Client: Which surface of the target does this antibody Fv cover?

Consultant: A mostly helical face, with adjoining loops, of a helix-turn-helix domain-containing protein from uncultured Cohaesibacter sp. All structures and binding effects here are computed, not measured.

Client: The target sequence is: MTNDHPVRAYRKKHDLSSREAGRLFGCAGSTIDRLEQEGRAPSPELMQRMIDVSDGELLPNDFYKLPKPSNQTAA

The starting binder is: VH: EVQLVESGGGLVQPGGSLRLSCAASGFTSNINWLSWVRQAPGKGLEWVATIHWVEGETYYLDSVKGRFTISRDSSKNTLYLQMNSLRAEDTAVYYCAPDGSIRNGYWGQGTLVTVSS VL: DIQMTQSPSSLSASVGDRVTITCKASQNVKFQLAWYQQKPGKAPKTLIYLASRLQTGVPSRFSGSGSGTDFTLTISSLQPEDFATYFCLQFKSDKSTFGQGTKVEIK

The two are predicted to dock like this:
Amino acid sequence: MTNDHPVRAYRKKHDLSSREAGRLFGCAGSTIDRLEQEGRAPSPELMQRMIDVSDGELLPNDFYKLPKPSNQTAA
Amino acid sequence: EVQLVESGGGLVQPGGSLRLSCAASGFTSNINWLSWVRQAPGKGLEWVATIHWVEGETYYLDSVKGRFTISRDSSKNTLYLQMNSLRAEDTAVYYCAPDGSIRNGYWGQGTLVTVSS
Amino acid sequence: DIQMTQSPSSLSASVGDRVTITCKASQNVKFQLAWYQQKPGKAPKTLIYLASRLQTGVPSRFSGSGSGTDFTLTISSLQPEDFATYFCLQFKSDKSTFGQGTKVEIK
Repeated sequence: MTNDHPVRAYRKKHDLSSREAGRLFGCAGSTIDRLEQEGRAPSPELMQRMIDVSDGELLPNDFYKLPKPSNQTAA
Repeated sequence: EVQLVESGGGLVQPGGSLRLSCAASGFTSNINWLSWVRQAPGKGLEWVATIHWVEGETYYLDSVKGRFTISRDSSKNTLYLQMNSLRAEDTAVYYCAPDGSIRNGYWGQGTLVTVSS
Repeated sequence: DIQMTQSPSSLSASVGDRVTITCKASQNVKFQLAWYQQKPGKAPKTLIYLASRLQTGVPSRFSGSGSGTDFTLTISSLQPEDFATYFCLQFKSDKSTFGQGTKVEIK
């Protein structure tokens, strides 16, 4: 599916679990899960870290129109 | 920038307990993940445990899981390592260090733990 | 668990030499690799974070390269203060692991 949350798309492309992505971006894995599940943009500080760490692969515009959380909520 | 100072090391018998502290001072807002790393005399570095400073998520080396607990007290800017059921192979200098994901990562000076009869 | 294998275990070099140390991961660690320097009796010091990014205050003669499983630390012109032991660390998995270390000696 091409309509994933930007963070989910990034971590799947790079073969990262949510825990591994959190380790990389400087947040808890549960924070990654919540952003994806709730369809939320990261905080400004976390967004800047994601942009920097991803070397521009993630950009501010990627978080402008987030997909609705239409996926099933079950694990 | 951020200074990390470890304390609480000492001599303890096998099966004993010890609590290490790592005081963080300076500008701490860019600390995300903090780790305990140990080095046995004459040996290389071994990662022990990691905690997310704000959110409290933790990870442990298998050989210490269930015996060691990493925690923090943000009101005191202090990281802790509670070590229970200590074994001779836990003898090492213990360092407090930021994770490898951040700029400006400075290690503490280390504190020696000796587990001996 | 992800094993990190450094090569060589030790080397001898002269001031001014180009020194290359490699670190090989048993599994893909992407860019989640760091390099550290440790002098005898001292705490380790971070040189490189995120595989290739130079830590604040680290001289530009140090550089890191690679991604995935094969990583290199390079010292372009060895200085007297660079004689030390160097370690790589992966932090992709929940359980971080260090390489065994590479000792760089004079001569």

Consultant: H: and L: mark the binder's heavy and light chains; target residues have no prefix. Numbering is sequential along each chain. Each design modifies the baseline, the best so far.

Client: What do H:Y59→R, H:D99→Q and L:D94→E do?

Consultant: Predicted affinity falls. Originally H:Y59 rests against R19, while L:D94 and H:D99 form salt bridges with R19 and R23, respectively. No reliable pose emerges, but a more positive binder may suit these arginines poorly.

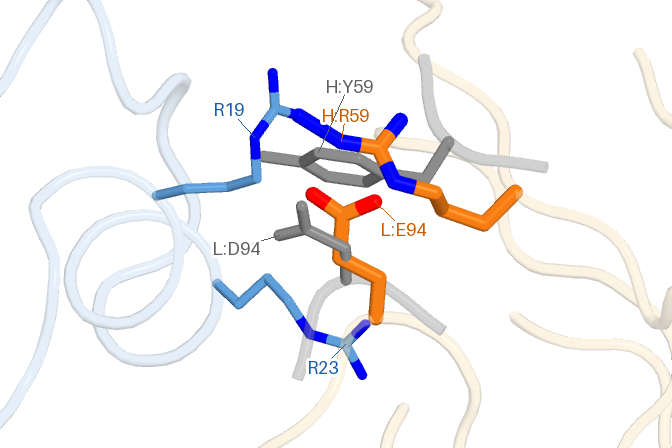
L:D94→E and H:Y59→R near R19 and R23, with old side chains gray, new ones orange and target residues blue. Dashes in these pictures mark polar contacts in a single prediction; the discussion ignores those that don't recur across predictions.

Client: And L:K30→S, L:Q32→N and L:R53→F?

Consultant: This is a far poorer predicted binder. In the baseline, L:K30 touches H14, L:Q32 touches L24, and L:R53 pairs with D52 and hydrogen-bonds to the D52 and V53 backbones. The new placement is uncertain, but phenylalanine cannot supply those polar bonds.

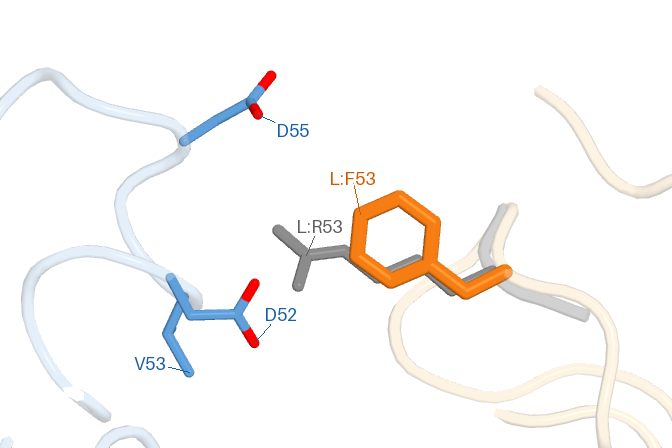
L:R53→F near D52, V53 and D55, overlaid on the earlier pose.

Client: What about H:N32→D, H:W33→Y and L:R53→K?

Consultant: Predicted affinity is essentially unchanged, so the baseline stays. H:D32 adds a salt bridge to R49. The smaller H:Y33 still meets R23 and G26, but leaves A28 and hydrogen-bonds to the backbone of C27 instead of G22. L:K53 pairs with D55 rather than D52. Gains and losses may cancel.

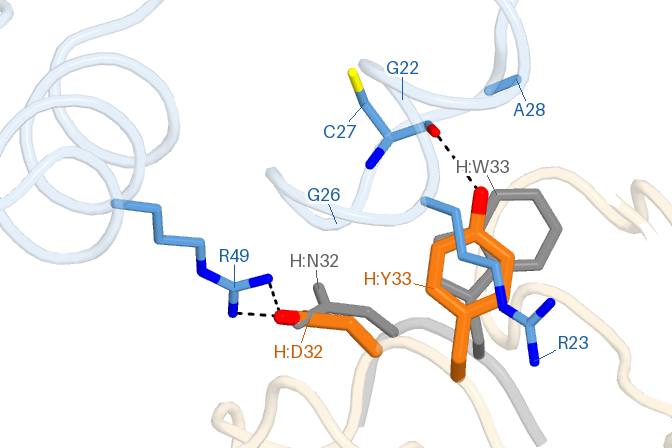
H:W33→Y and H:N32→D among G22, R23, G26, C27, A28 and R49.

Client: Suppose H:N32→D comes with L:L50→D and L:S93→A?

Consultant: The calculation has no clear preference, and none is kept. H:D32 now only grazes G26. L:D50 trades packing against V53 for a salt bridge with R49, while L:A93 preserves the backbone hydrogen bond to R23.

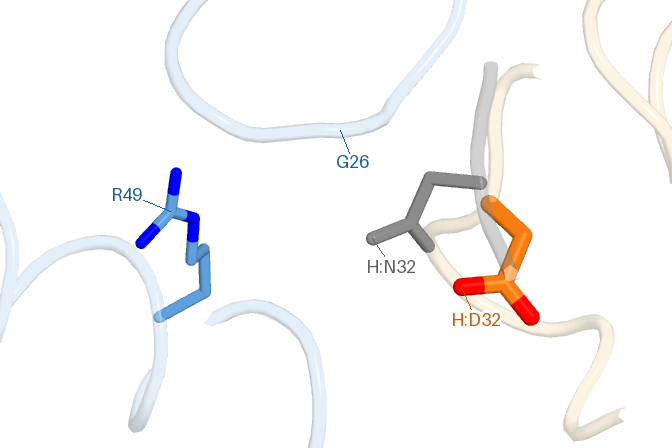
H:N32→D beside G26 and R49.

Client: How do H:T50→R, L:Q32→Y and L:D94→E fare?

Consultant: They are disfavored by the calculation. The original residues graze R23, touch L24 and pair with R19, respectively. Without a trustworthy new pose, repulsion between H:R50 and R23 is only a possibility.

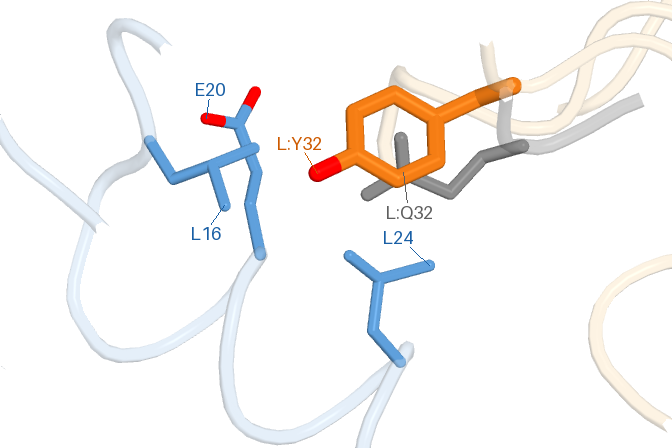
L:Q32→Y near L16, E20 and L24.

Client: And H:T58→L, L:R53→G and L:F91→P?

Consultant: Predicted affinity drops. H:T58 has no persistent contact, but glycine removes the side chain bonding to D52 and V53, and proline removes the ring against R23. Either loss could matter; the new geometry is unresolved.

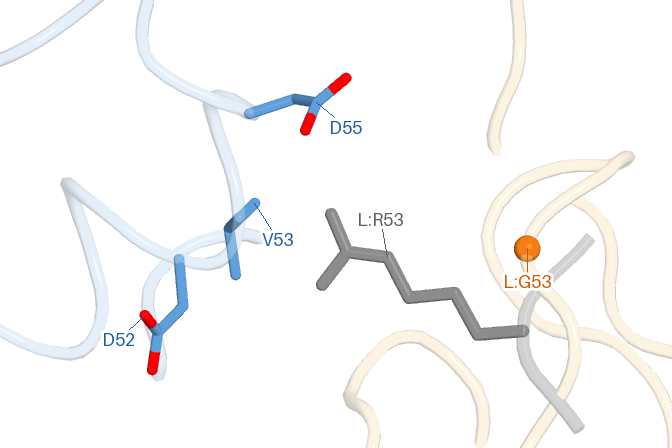
L:R53→G near D52, V53 and D55.

Client: What does L:Q32→M do alone?

Consultant: Predicted affinity rises, making this the baseline. Both side chains lie against L24, but methionine's flexible, nonpolar chain probably suits that leucine better than a polar amide does.

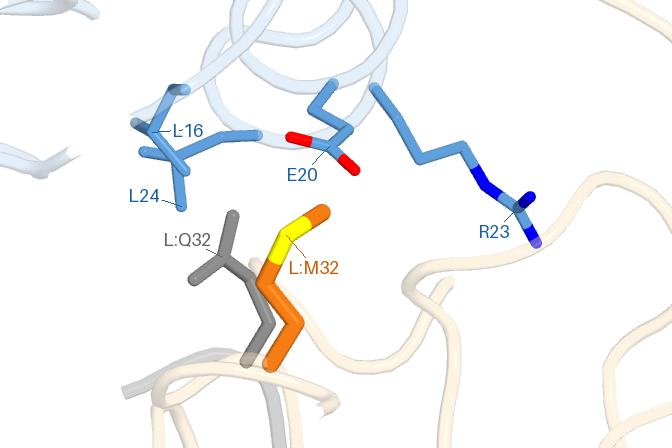
L:Q32→M among L16, E20, R23 and L24.

Client: How about H:N30→D, H:I31→P and H:N32→R?

Consultant: The calculation disfavors them. H:D30 gains a salt bridge with R49 but also approaches the like-charged E45. H:P31 makes only glancing contact, and H:R32 loosens the packing against G26. These drawbacks may outweigh the bridge.

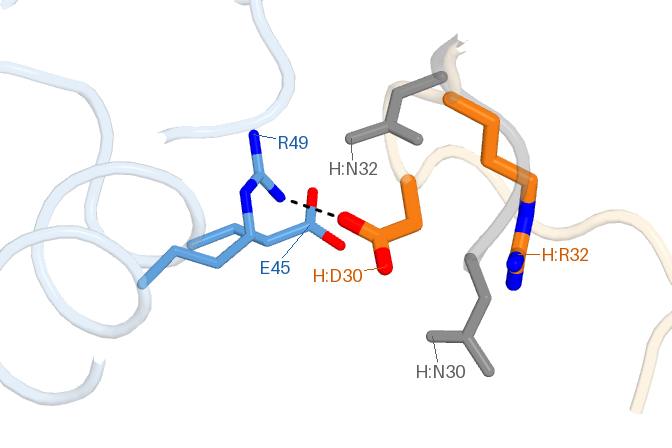
H:N30→D and H:N32→R near E45 and R49, with the old binder overlaid on the new pose.

Client: And H:N32→G, H:E57→L and L:F91→V?

Consultant: The result is a poorer predicted binder. H:L57 gives up the salt bridge to R19 and hardly reaches A28, while H:G32 merely brushes G26. L:V91 stays against R23 and adds a backbone hydrogen bond, apparently without compensating.

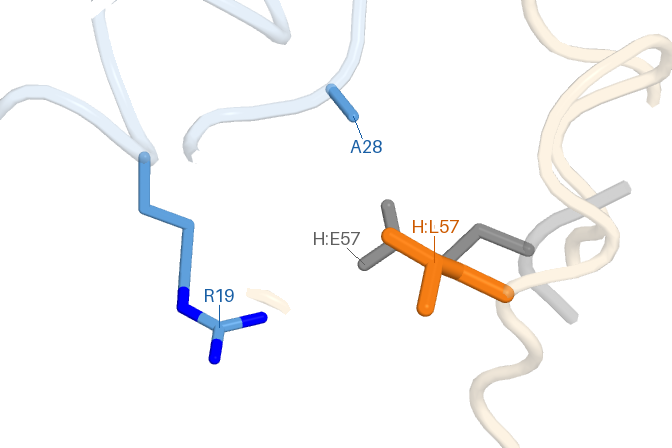
H:E57→L near R19 and A28.

Client: What follows from H:S29→G, H:I31→P and L:S96→Y?

Consultant: Predicted affinity holds level, and the baseline stands. Neither heavy-chain replacement engages the target. L:Y96 leans on R23 instead of hydrogen-bonding to it, and R23 switches its salt bridge from H:D99 to L:D94, suggesting it accepts alternative partners.

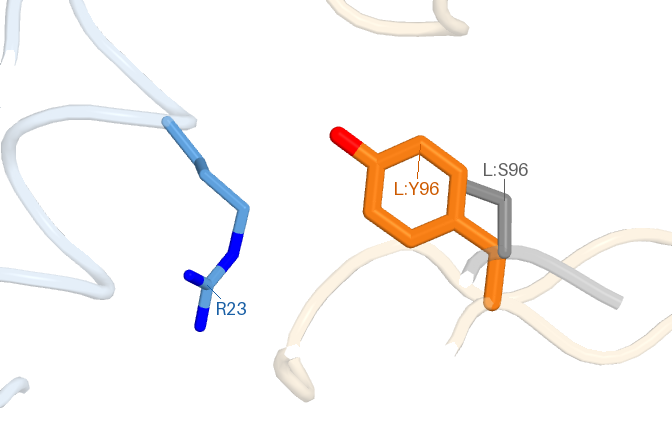
L:S96→Y beside R23.

Client: What about H:I31→L, H:N32→Y and H:H52→Q?

Consultant: The calculation favors this design, and all three carry forward. Where isoleucine has no lasting contact, H:L31 nestles against G26, E45, L46 and R49, its backbone hydrogen-bonding to R49. H:Y32 bonds to G26 backbone to backbone, and H:Q52 retains histidine's contacts with G26 and C27. The closer loop fit plausibly outweighs a lost bridge between H:E57 and R19, though no replacement is isolated.

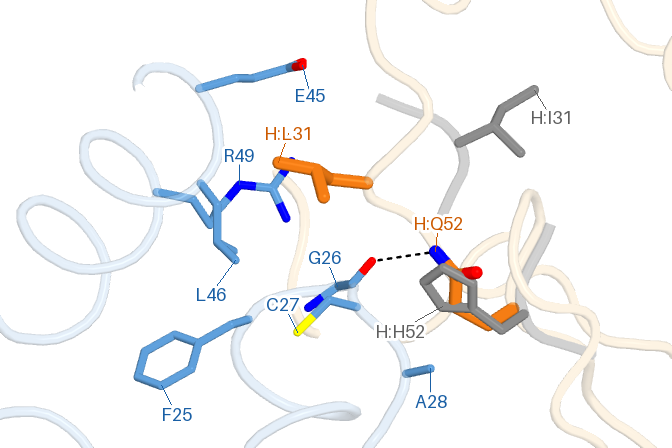
H:I31→L and H:H52→Q near G26, C27, E45, L46 and R49, with the old binder overlaid on the new pose.

Client: And H:V54→E, H:I102→T and H:R103→K?

Consultant: They give a better predicted binder, the new baseline. H:E54 newly reaches T73; H:T102 still skims R49, and H:K103 remains out of contact. Elsewhere, H:S101 and L:K30 gain hydrogen bonds to the target backbone, while H:E55 loses those to S30 and T31. These contacts offer no clear explanation.

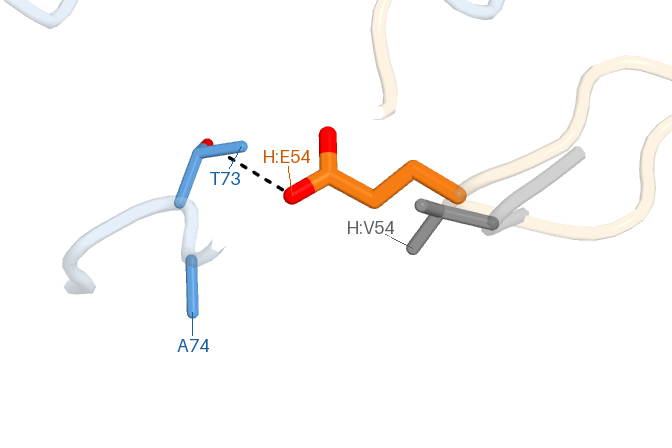
H:V54→E near T73 and A74.

Client: What happens with H:Q52→H, H:E54→V and L:M32→Q?

Consultant: Predicted affinity falls sharply. These reversions lose packing against A28, T73 and R23, respectively, and H:E55 loses a salt bridge with R34. That agrees with methionine's earlier benefit, but the whole drop cannot be assigned to it.

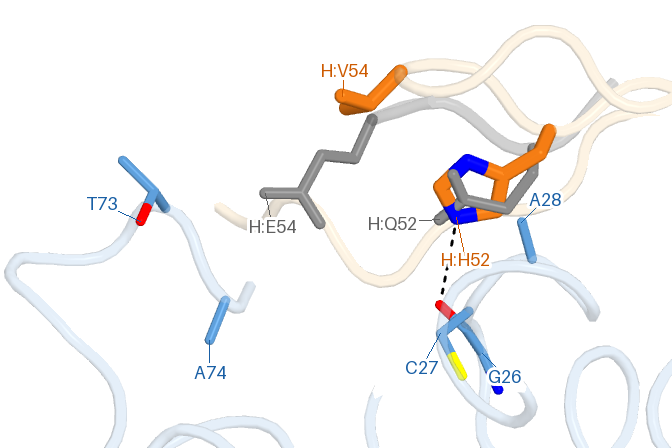
H:Q52→H and H:E54→V near G26, C27, A28 and T73.

Client: How do H:Y59→L, H:D99→Q and H:S101→T compare?

Consultant: The prediction is about even, so none is adopted. H:L59 lets go of R19, H:Q99 swaps the R23 salt bridge for a bond to its backbone, and H:T101 loses hydrogen bonds to R23 and R49. New bridges from H:E57 to R19 and L:D94 to R23 may compensate.

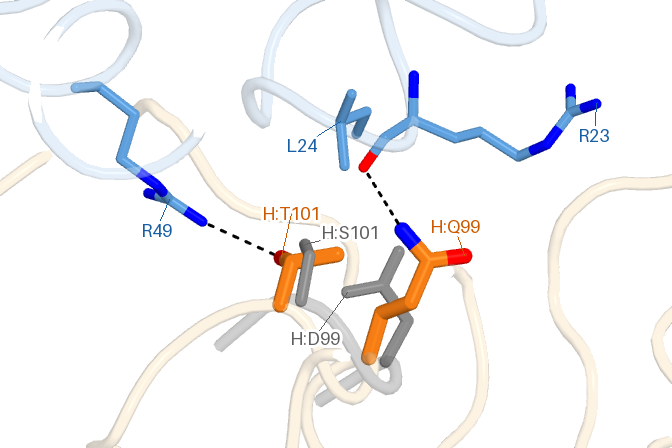
H:S101→T and H:D99→Q near R23, L24 and R49.

Client: And H:S29→F, H:L34→I and L:K30→F?

Consultant: Predicted affinity rises, and all three join the baseline. L:K30 contacts H14 and D15, whereas L:F30 spreads across Y10, H14, L16 and L24. Covering this largely nonpolar patch is a plausible cause, although the heavy-chain replacements, which make no steady contact, could act indirectly.

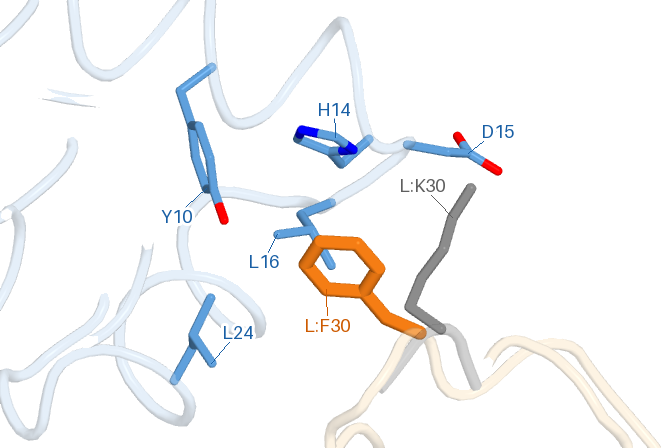
L:K30→F among Y10, H14, D15, L16 and L24.

Client: What does H:D99→E do?

Consultant: Predicted affinity hardly moves, so aspartate stays. Either acid pairs with R23, suggesting tolerance for the extra length.

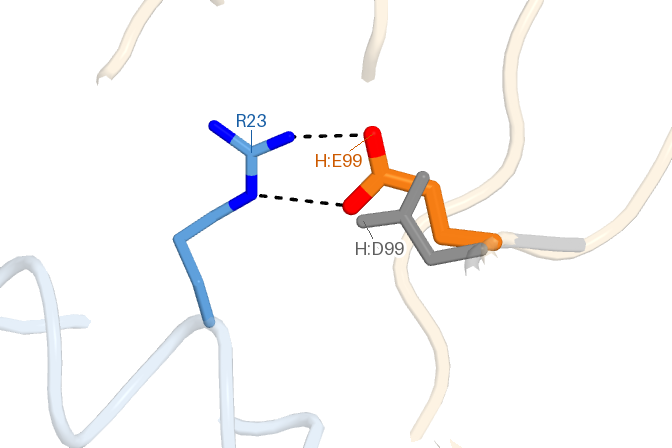
H:D99→E beside R23.

Client: And L:S93→A alone?

Consultant: It is neutral in the calculation, and serine remains. The hydrogen bond to R23 comes from the binder's backbone, which alanine supplies too.

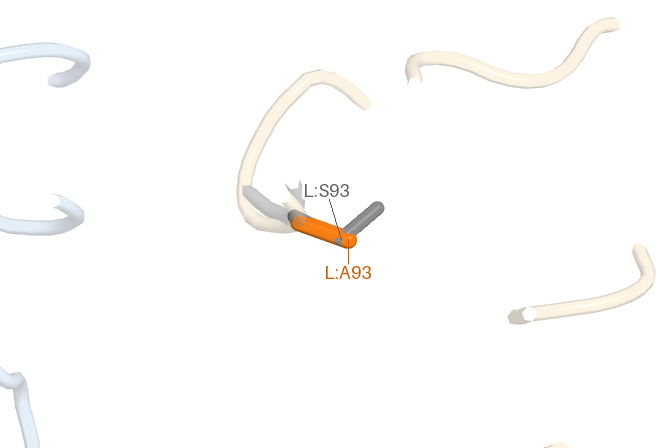
L:S93→A, with no target residue near enough to show.

Client: What about H:Q52→N, H:E54→V and L:F30→K?

Consultant: This design is disfavored by the calculation. L:K30 gains a salt bridge with E20 but abandons the nonpolar patch. The shorter H:N52 loses A28, and H:V54 just brushes T73. The bonds from H:Y32 to G26 and H:E55 to R34 also disappear, so several losses may contribute.

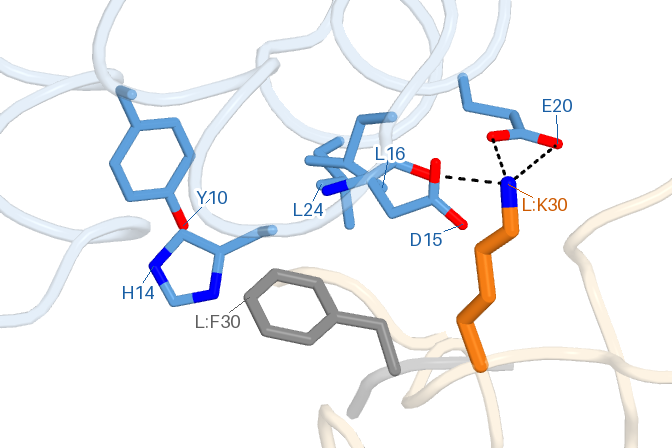
L:F30→K among Y10, H14, D15, L16, E20 and L24.

Client: Which design is best overall?

Consultant: The one carrying H:S29→F, H:I31→L, H:N32→Y, H:L34→I, H:H52→Q, H:V54→E, H:I102→T, H:R103→K, L:K30→F and L:Q32→M. It is a far better predicted binder than the start, with a confidently modelled interface.

Its sequence is: VH: EVQLVESGGGLVQPGGSLRLSCAASGFTFNLYWISWVRQAPGKGLEWVATIQWEEGETYYLDSVKGRFTISRDSSKNTLYLQMNSLRAEDTAVYYCAPDGSTKNGYWGQGTLVTVSS VL: DIQMTQSPSSLSASVGDRVTITCKASQNVFFMLAWYQQKPGKAPKTLIYLASRLQTGVPSRFSGSGSGTDFTLTISSLQPEDFATYFCLQFKSDKSTFGQGTKVEIK

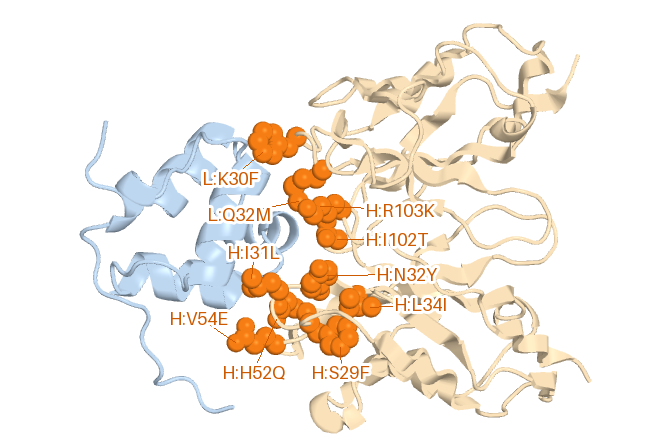
The final complex, with the target pale blue, the binder pale orange and side chains differing from the start as orange spheres.

Client: So what does this target want from a binder?

Consultant: The predictions favor nonpolar side chains around L24: L:M32, the only gain shown in isolation, and an aromatic L:F30. They also favor designs with an aliphatic H:L31 against E45 and L46, and with H:Y32's backbone, H:W33 and the amide of H:Q52 hydrogen-bonding to the target backbone around G26.

Complementary charges complete the site: L:D94 with R19, H:D99 with R23, H:E55 with R34, and L:R53 with D52. R23 tolerates some exchange of partners, and L:S93 appears to contribute through its backbone.

The calculation disfavors designs that put arginine near R19 or R23, remove the charge of L:R53 or H:E57, or return L:F30 or L:M32 to polar residues, though each warning comes from combined replacements. An added salt bridge does not guarantee higher predicted affinity.